One arginine dominates this surface: a long, positively charged side chain on a helix, with small alanines beside it and a phenylalanine nearby. What should a binder place around it? The target is a methylated-DNA--protein-cysteine methyltransferase from Paenibacillus, a member of a family that repairs alkylated DNA. Every structure and every binding outcome discussed here is computed, not observed in an experiment.

The target sequence: MNAPEAPNRLYWCELSLEDRRMIIAATERGLCFVSLMAEPYEELLAWAGRRLPGVVPAEDPAVMAEYARQIAEYFAEERTAFTVPIDYIGTPFQQSVWKAVAAIPYGEVRSYADIAAAAGSPRAVRAVGAANGANPIPIVVPCHRVIGTNGTLTGYRGGMKLKEKLLTLEGFAGYKAVGHERFRF

The starting binder, a 68-residue helical minibinder: DLDEFLETLEELMEAFVSGKISREEFIRKAAEVLEEAKKVDPDIAEDLADFLYNNLPSIYKAVMRRMQ

That arginine is the target's R126. The target's A127 and A130 lie on the same helix, F93 is close by, and two more arginines, R50 and R51, add positive charge elsewhere on the site. On the binder, helix 1 reaches R126 and its neighbors, while helix 3 spans F93, T91 and the R50/R51 pair. Each trial changes one or two binder residues, and we compare it with the working design, the best found so far.

## Trial 1: D1E and M13F

Is D1E together with M13F a gain-of-affinity change? D1 sits in the loop before helix 1 and M13 lies on that helix. Neither has a steady contact with the target.

No, predicted affinity falls. E1 still finds no partner, while F13 now rests against the target's L153. Elsewhere, the binder's D50 loses some of its contact with R50. Perhaps the bulkier ring at 13 disturbs the fit, but the pair cannot tell us which mutation matters. The starting binder remains the working design.

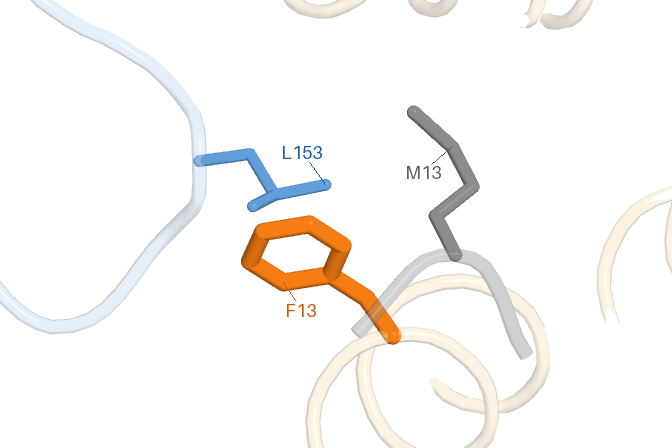
The mutation M13F beside the target's L153, with the old side chain in gray, the new one in orange and the target residue in blue. In every panel, a dashed line is a polar contact in that particular model; the text counts only contacts that most of the models share.

## Trial 2: D47I and N54V

If you tried D47I and N54V in the binder, what outcome for binding would you anticipate? Both positions are on helix 3. D47 hydrogen-bonds to the target's T91 and also touches F93. N54 only grazes A134 and R157.

An improvement is predicted. I47 gives up T91 and lies against F93 and Q94, while V54 makes firmer contact with A134 and R157. L6 also gains A130, though Y60 loses its hydrogen bond to R50. A likely reason is that greasy side chains suit F93 and A134 better than polar ones, though the two mutations are not separated. Both carry forward in the new working design.

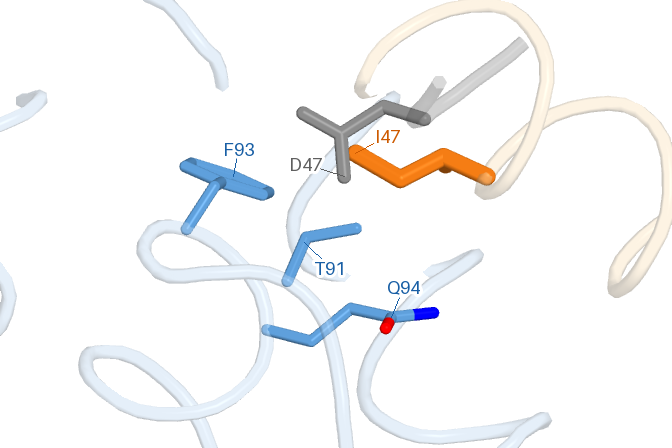
The mutation D47I facing the target's T91, F93 and Q94.

## Trial 3: V17L and E46K

Thinking about V17L with E46K for the binder: is it worth it? V17, on helix 1, has no steady target contact. E46, on helix 3, forms a salt bridge with the target's R51 and touches T91.

Probably not; binding is predicted to fall a long way. The model gives no dependable placement for this variant, so its new contacts cannot be described. One plausible cause is charge: lysine at 46 would swap an attraction to R51 for a repulsion. V17L came along too, so the blame stays shared, and the working design stands.

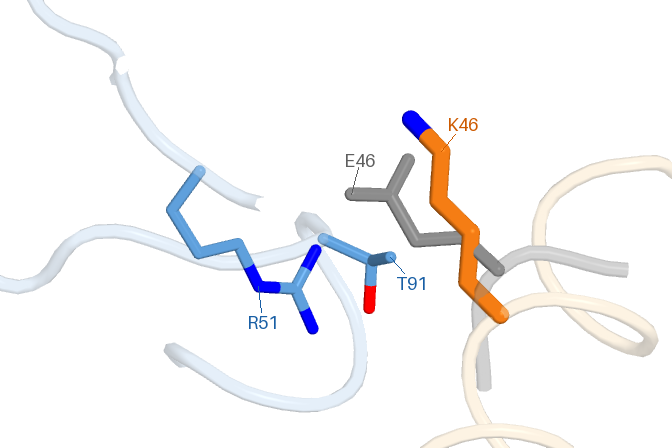
The mutation E46K near the target's R51 and T91.

## Trial 4: E46S and V54F

Can you tell me whether the variant with E46S and V54F is better, worse or the same as the working design for binding the target? E46 still pairs with R51 and touches T91. V54 rests on A134 and R157.

Worse, by prediction. S46 keeps a hydrogen bond to R51 but has no charge to offer it, which may weaken the hold. F54 touches the same two residues as V54, so the contacts show no benefit from its extra size. With two mutations together, neither can be singled out. The working design is unchanged.

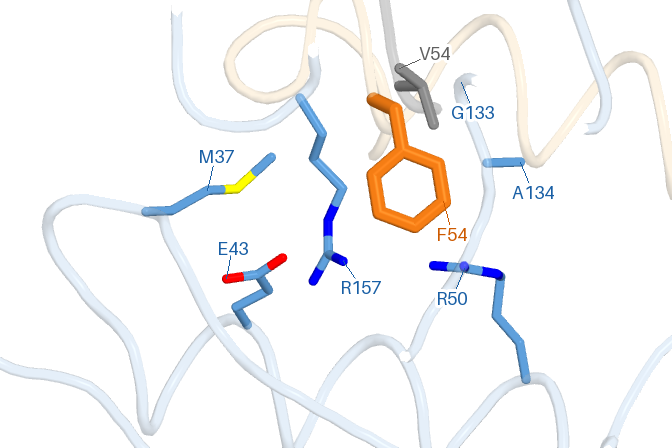
The mutation V54F among the target's M37, E43, R50, G133, A134 and R157.

## Trial 5: E7L

Should you prioritize E7L when choosing which binders to make? E7 is on helix 1 and lies against the target's R126, without a recorded salt bridge.

No particular reason; predicted binding is about the same. L7 still lies against R126, and D50 picks up a contact with A134. Leucine's carbon chain can probably rest along the arginine's own, so losing the acid costs little here. The mutation is not carried forward.

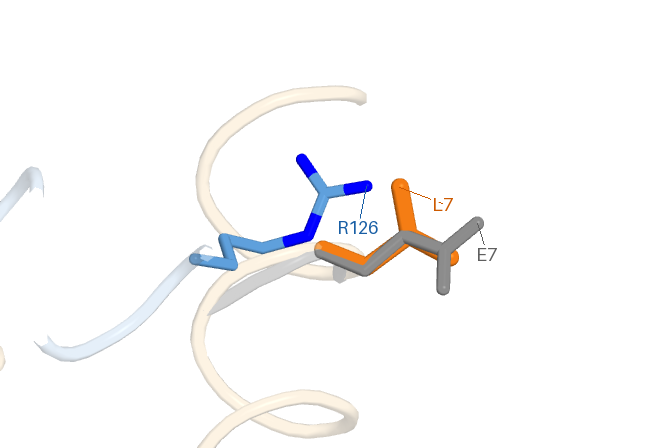
The mutation E7L against the target's R126.

## Trial 6: L2F and E14R

Is the variant with L2F and E14R predicted to be the better binder here? L2, at the start of helix 1, touches the target's F93 and A127. E14, further along, has no steady contact.

No, it is predicted to be worse. F2 keeps A127 but loses F93, and R14 reaches F183. Nearby, D3 loses its contact with A124 and its hydrogen bonds to the backbone of R126 and A127. The larger ring at 2 may crowd this corner, though E14R could contribute too. We keep the working design.

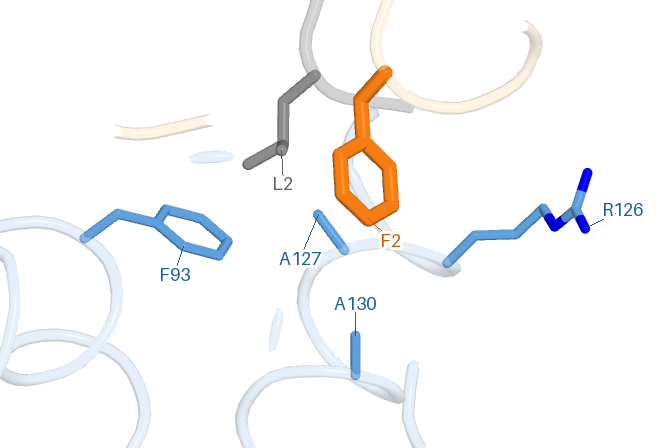
The mutation L2F near the target's F93, R126, A127 and A130.

## Trial 7: Y60A

Is Y60A a gain-of-affinity substitution? Y60 is on helix 4, and its ring lies against the target's R50.

No, predicted affinity is about unchanged. A60 is too short to keep a steady contact, and Y53 loses its touch on A46. The tyrosine's contact with R50 therefore seems to contribute little. The working design keeps Y60.

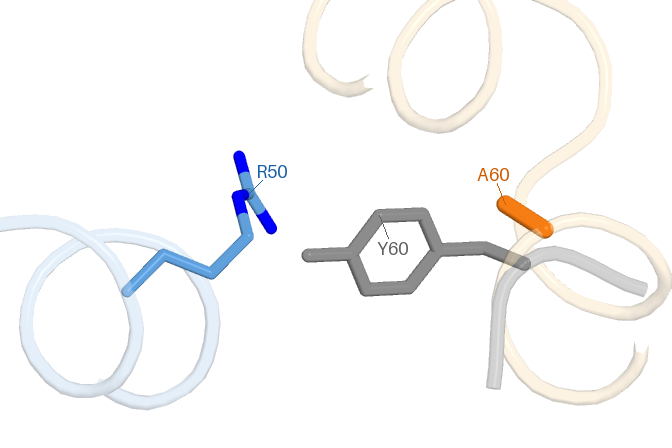
The mutation Y60A near the target's R50.

## Trial 8: Y60K

If you tried Y60K in the binder, what outcome for binding would you anticipate? It is the same tyrosine against the same R50, but the replacement now carries a charge.

A decline is predicted. K60 puts a positive charge close to the positive R50, and repulsion is the likely reason. Compare alanine at this position: merely removing the ring is predicted to be tolerated. The working design stays as it was.

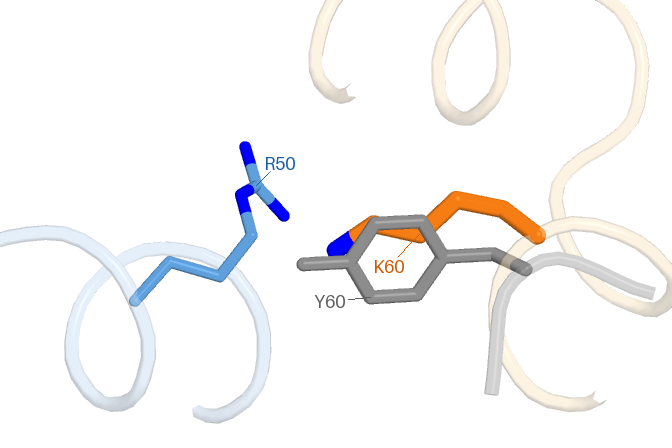
The mutation Y60K near the target's R50.

## Trial 9: E7F and E10V

Thinking about E7F with E10V for the binder: is it worth it? Both residues are on helix 1 and face the target's R126. E7 rests against it, and E10 also forms a salt bridge with it.

Probably not; binding is predicted to fall. F7 still touches R126, but V10 loses the salt bridge and has only a slight contact with F183. F51 gains F185, while V54 loses R157. The missing charge pair is a reasonable suspect, although E7F is not cleared. The working design holds.

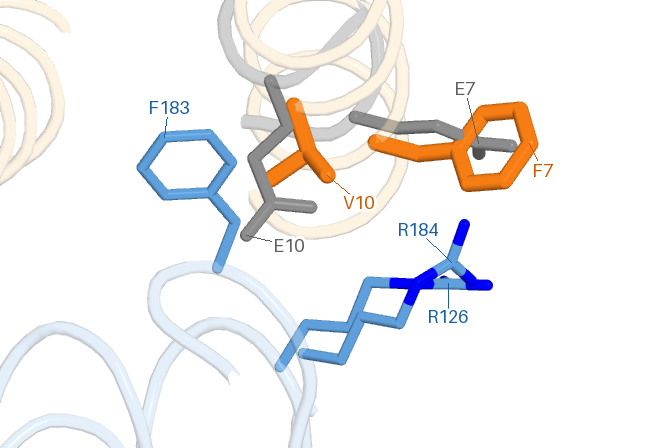
The mutations E7F and E10V near the target's R126, F183 and R184.

## Trial 10: E7L and F51H

Can you tell me whether the variant with E7L and F51H is better, worse or the same as the working design? E7 lies against R126. F51, on helix 3, rests on the target's A130.

Better, by prediction. L7 keeps R126, H51 keeps A130, and D50 gains A134. E7L alone was predicted to change little, which points to F51H, or to the two acting together. The contacts themselves do not explain the gain, since histidine touches what phenylalanine touched. Both mutations enter the new working design.

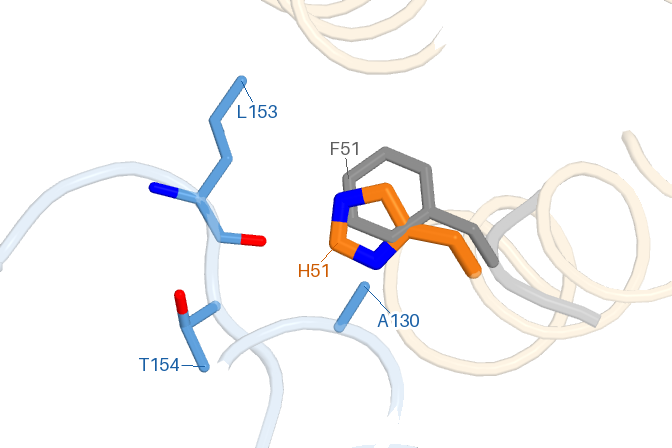
The mutation F51H near the target's A130, L153 and T154.

## Trial 11: D50T and Y53F

Should you prioritize D50T with Y53F? On helix 3, D50 forms salt bridges with the target's R50 and R51, hydrogen-bonds to Q94 and touches A134. Y53 lies against R50.

No, deprioritize it; predicted binding falls sharply. The variant has no trustworthy placement, so its new contacts remain unknown. Threonine carries no charge to answer two arginines, which is probably a large part of the loss, but Y53F is untested by itself. The working design is kept.

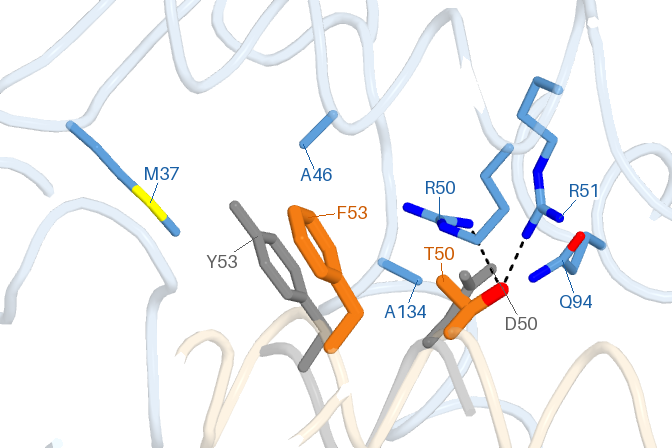
The mutations D50T and Y53F among the target's M37, A46, R50, R51, Q94 and A134.

## Trial 12: L6V

Is the L6V variant predicted to be the better binder here? L6, on helix 1, touches the target's R126, A127 and A130.

Yes, it is predicted to be better. V6 keeps R126 and A127 but gives up A130. Around it, D3 gains a hydrogen bond to the backbone of V125, and H51 reaches T154. A smaller side chain may let its neighbors settle closer to the target. L6V joins the working design.

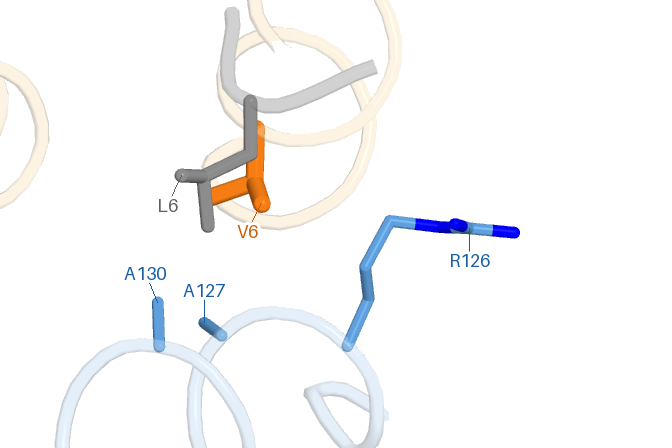
The mutation L6V near the target's R126, A127 and A130.

## Trial 13: A49D and Y60H

Is A49D together with Y60H a gain-of-affinity change? A49, on helix 3, has no steady target contact. Y60, on helix 4, still lies against R50.

No, predicted affinity is about the same. D49 forms a salt bridge with R50, while H60 has only a faint contact with it. R50 already pairs with D50, so a second acid may add little. Neither mutation is carried forward.

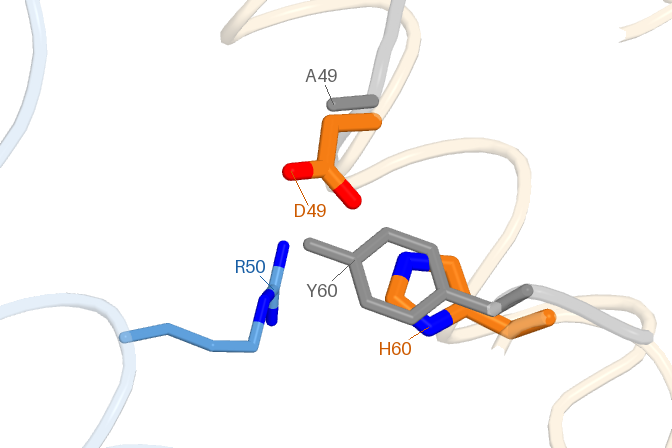
The mutations A49D and Y60H near the target's R50.

## Trial 14: E10Q and M13W

If you tried E10Q and M13W in the binder, what outcome for binding would you anticipate? E10 holds its salt bridge with R126. M13, which had no steady contact at the start, now touches L153.

A decline is predicted. Q10 has only a weak contact with R126, and W13 turns to F183 and F185. H51 loses T154, and V54 loses G133. Glutamine cannot replace the lost charge, a likely factor, though the bulky W13 may matter as well. The working design remains.

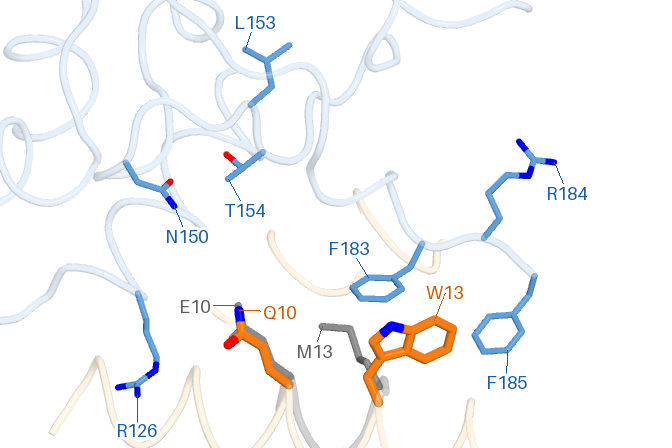
The mutations E10Q and M13W near the target's R126, N150, L153, T154, F183, R184 and F185.

## Trial 15: L2G and D3F

Thinking about L2G with D3F for the binder: is it worth it? L2 touches F93 and A127. D3 touches A124 and R126, and hydrogen-bonds to the backbone of V125, R126 and A127.

Probably not; binding is predicted to fall. G2 has no steady contact. F3 touches F93, A124 and A127, but it cannot make the aspartate's hydrogen bonds, a likely cost. H51 also loses T154. The pair leaves the shares of the loss unresolved, and the working design is unchanged.

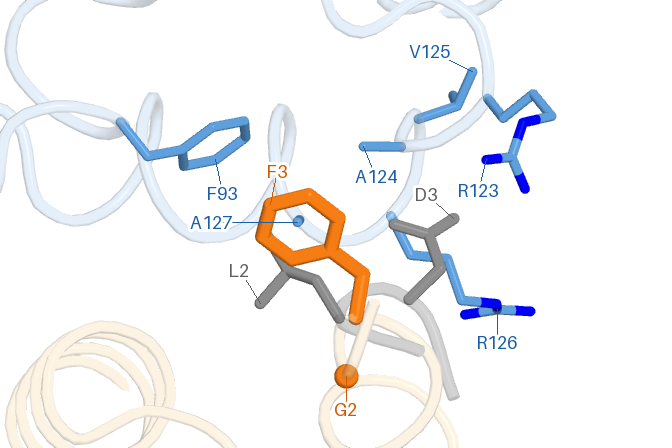
The mutations L2G and D3F near the target's F93, R123, A124, V125, R126 and A127.

## Trial 16: L2P

Can you tell me whether the L2P variant is better, worse or the same as the working design? This time L2, with its contacts to F93 and A127, changes alone.

Worse, by prediction. P2 keeps A127 but loses F93. Proline is more compact than leucine, and the missing contact with F93 probably contributes. The working design keeps its leucine.

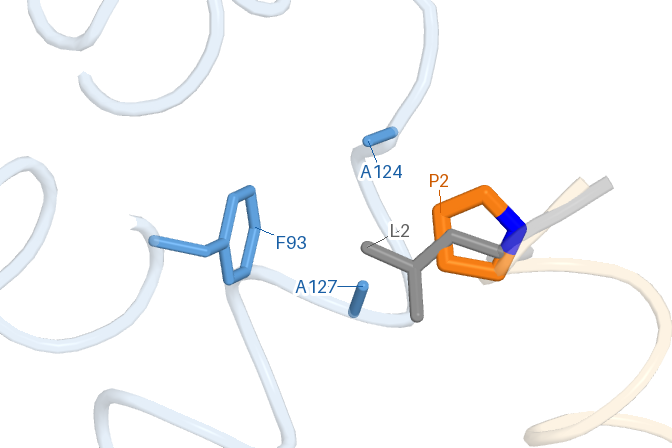
The mutation L2P near the target's F93, A124 and A127.

## Trial 17: D3E and E46I

Should you prioritize D3E with E46I? D3 makes its hydrogen bonds to the backbone of V125, R126 and A127. E46 pairs with R51 and touches T91.

No, deprioritize it; predicted binding falls sharply. Again the variant has no reliable placement, so its new contacts cannot be read. Isoleucine has no charge for R51, which may explain part of the loss. The longer acid at 3 may also fit poorly, but the pair does not separate them. The working design stays in place.

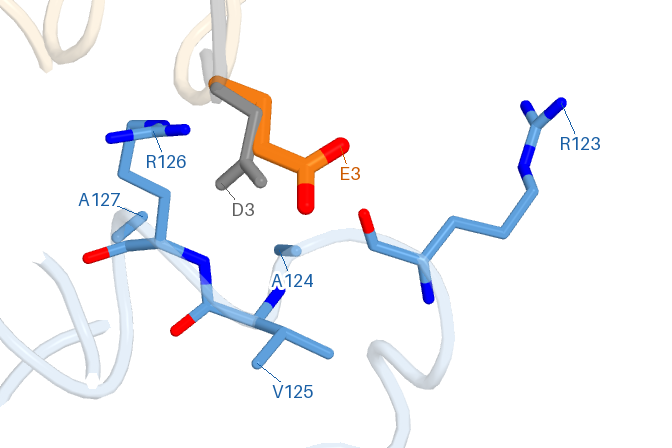
The mutation D3E laid onto the working design's pose, near the target's R123, A124, V125, R126 and A127.

## What this target wants from a binder

The best design overall is the one that emerged from L6V. It carries D47I, N54V, E7L, F51H and L6V, and is predicted to bind far better than the starting binder.

The final sequence: DLDEFVLTLEELMEAFVSGKISREEFIRKAAEVLEEAKKVDPDIAEILADHLYVNLPSIYKAVMRRMQ

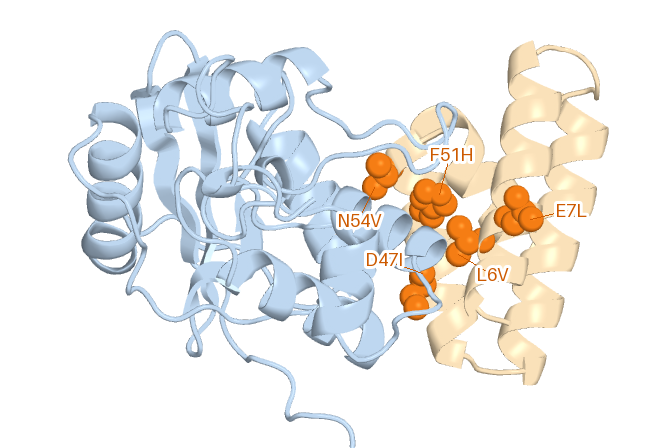
The whole final complex, with the target in pale blue, the binder in pale orange and the side chains that differ from the start shown as orange spheres.

So what do the predictions favor? First, acids opposite the arginines: E10 for R126, E46 for R51, and D50 for R50 and R51. Every replacement tried at these three positions is predicted to hurt, though always alongside another mutation. D3 also looks valuable for its hydrogen bonds to the backbone near R126, with the same caution.

Second, fitted hydrophobic side chains. Leucine at 2 is the best supported, because L2P alone is predicted to weaken binding, and phenylalanine and glycine there also belong to losing pairs. I47 against F93 and V54 against A134 arrive together in a predicted gain. At 6, valine is favored over leucine, so more bulk is not automatically better. Histidine at 51 looks favorable, for reasons the contacts leave open.

Third, know where there is freedom. Position 7 accepts glutamate or leucine, and position 60 accepts tyrosine or alanine, with little predicted difference.

What should you avoid? Above all, positive charge near R50, as Y60K shows by itself; E46K suggests the same near R51. Be wary, too, of large aromatic rings at 2 and 13, where each one tried sits in a variant predicted to be worse.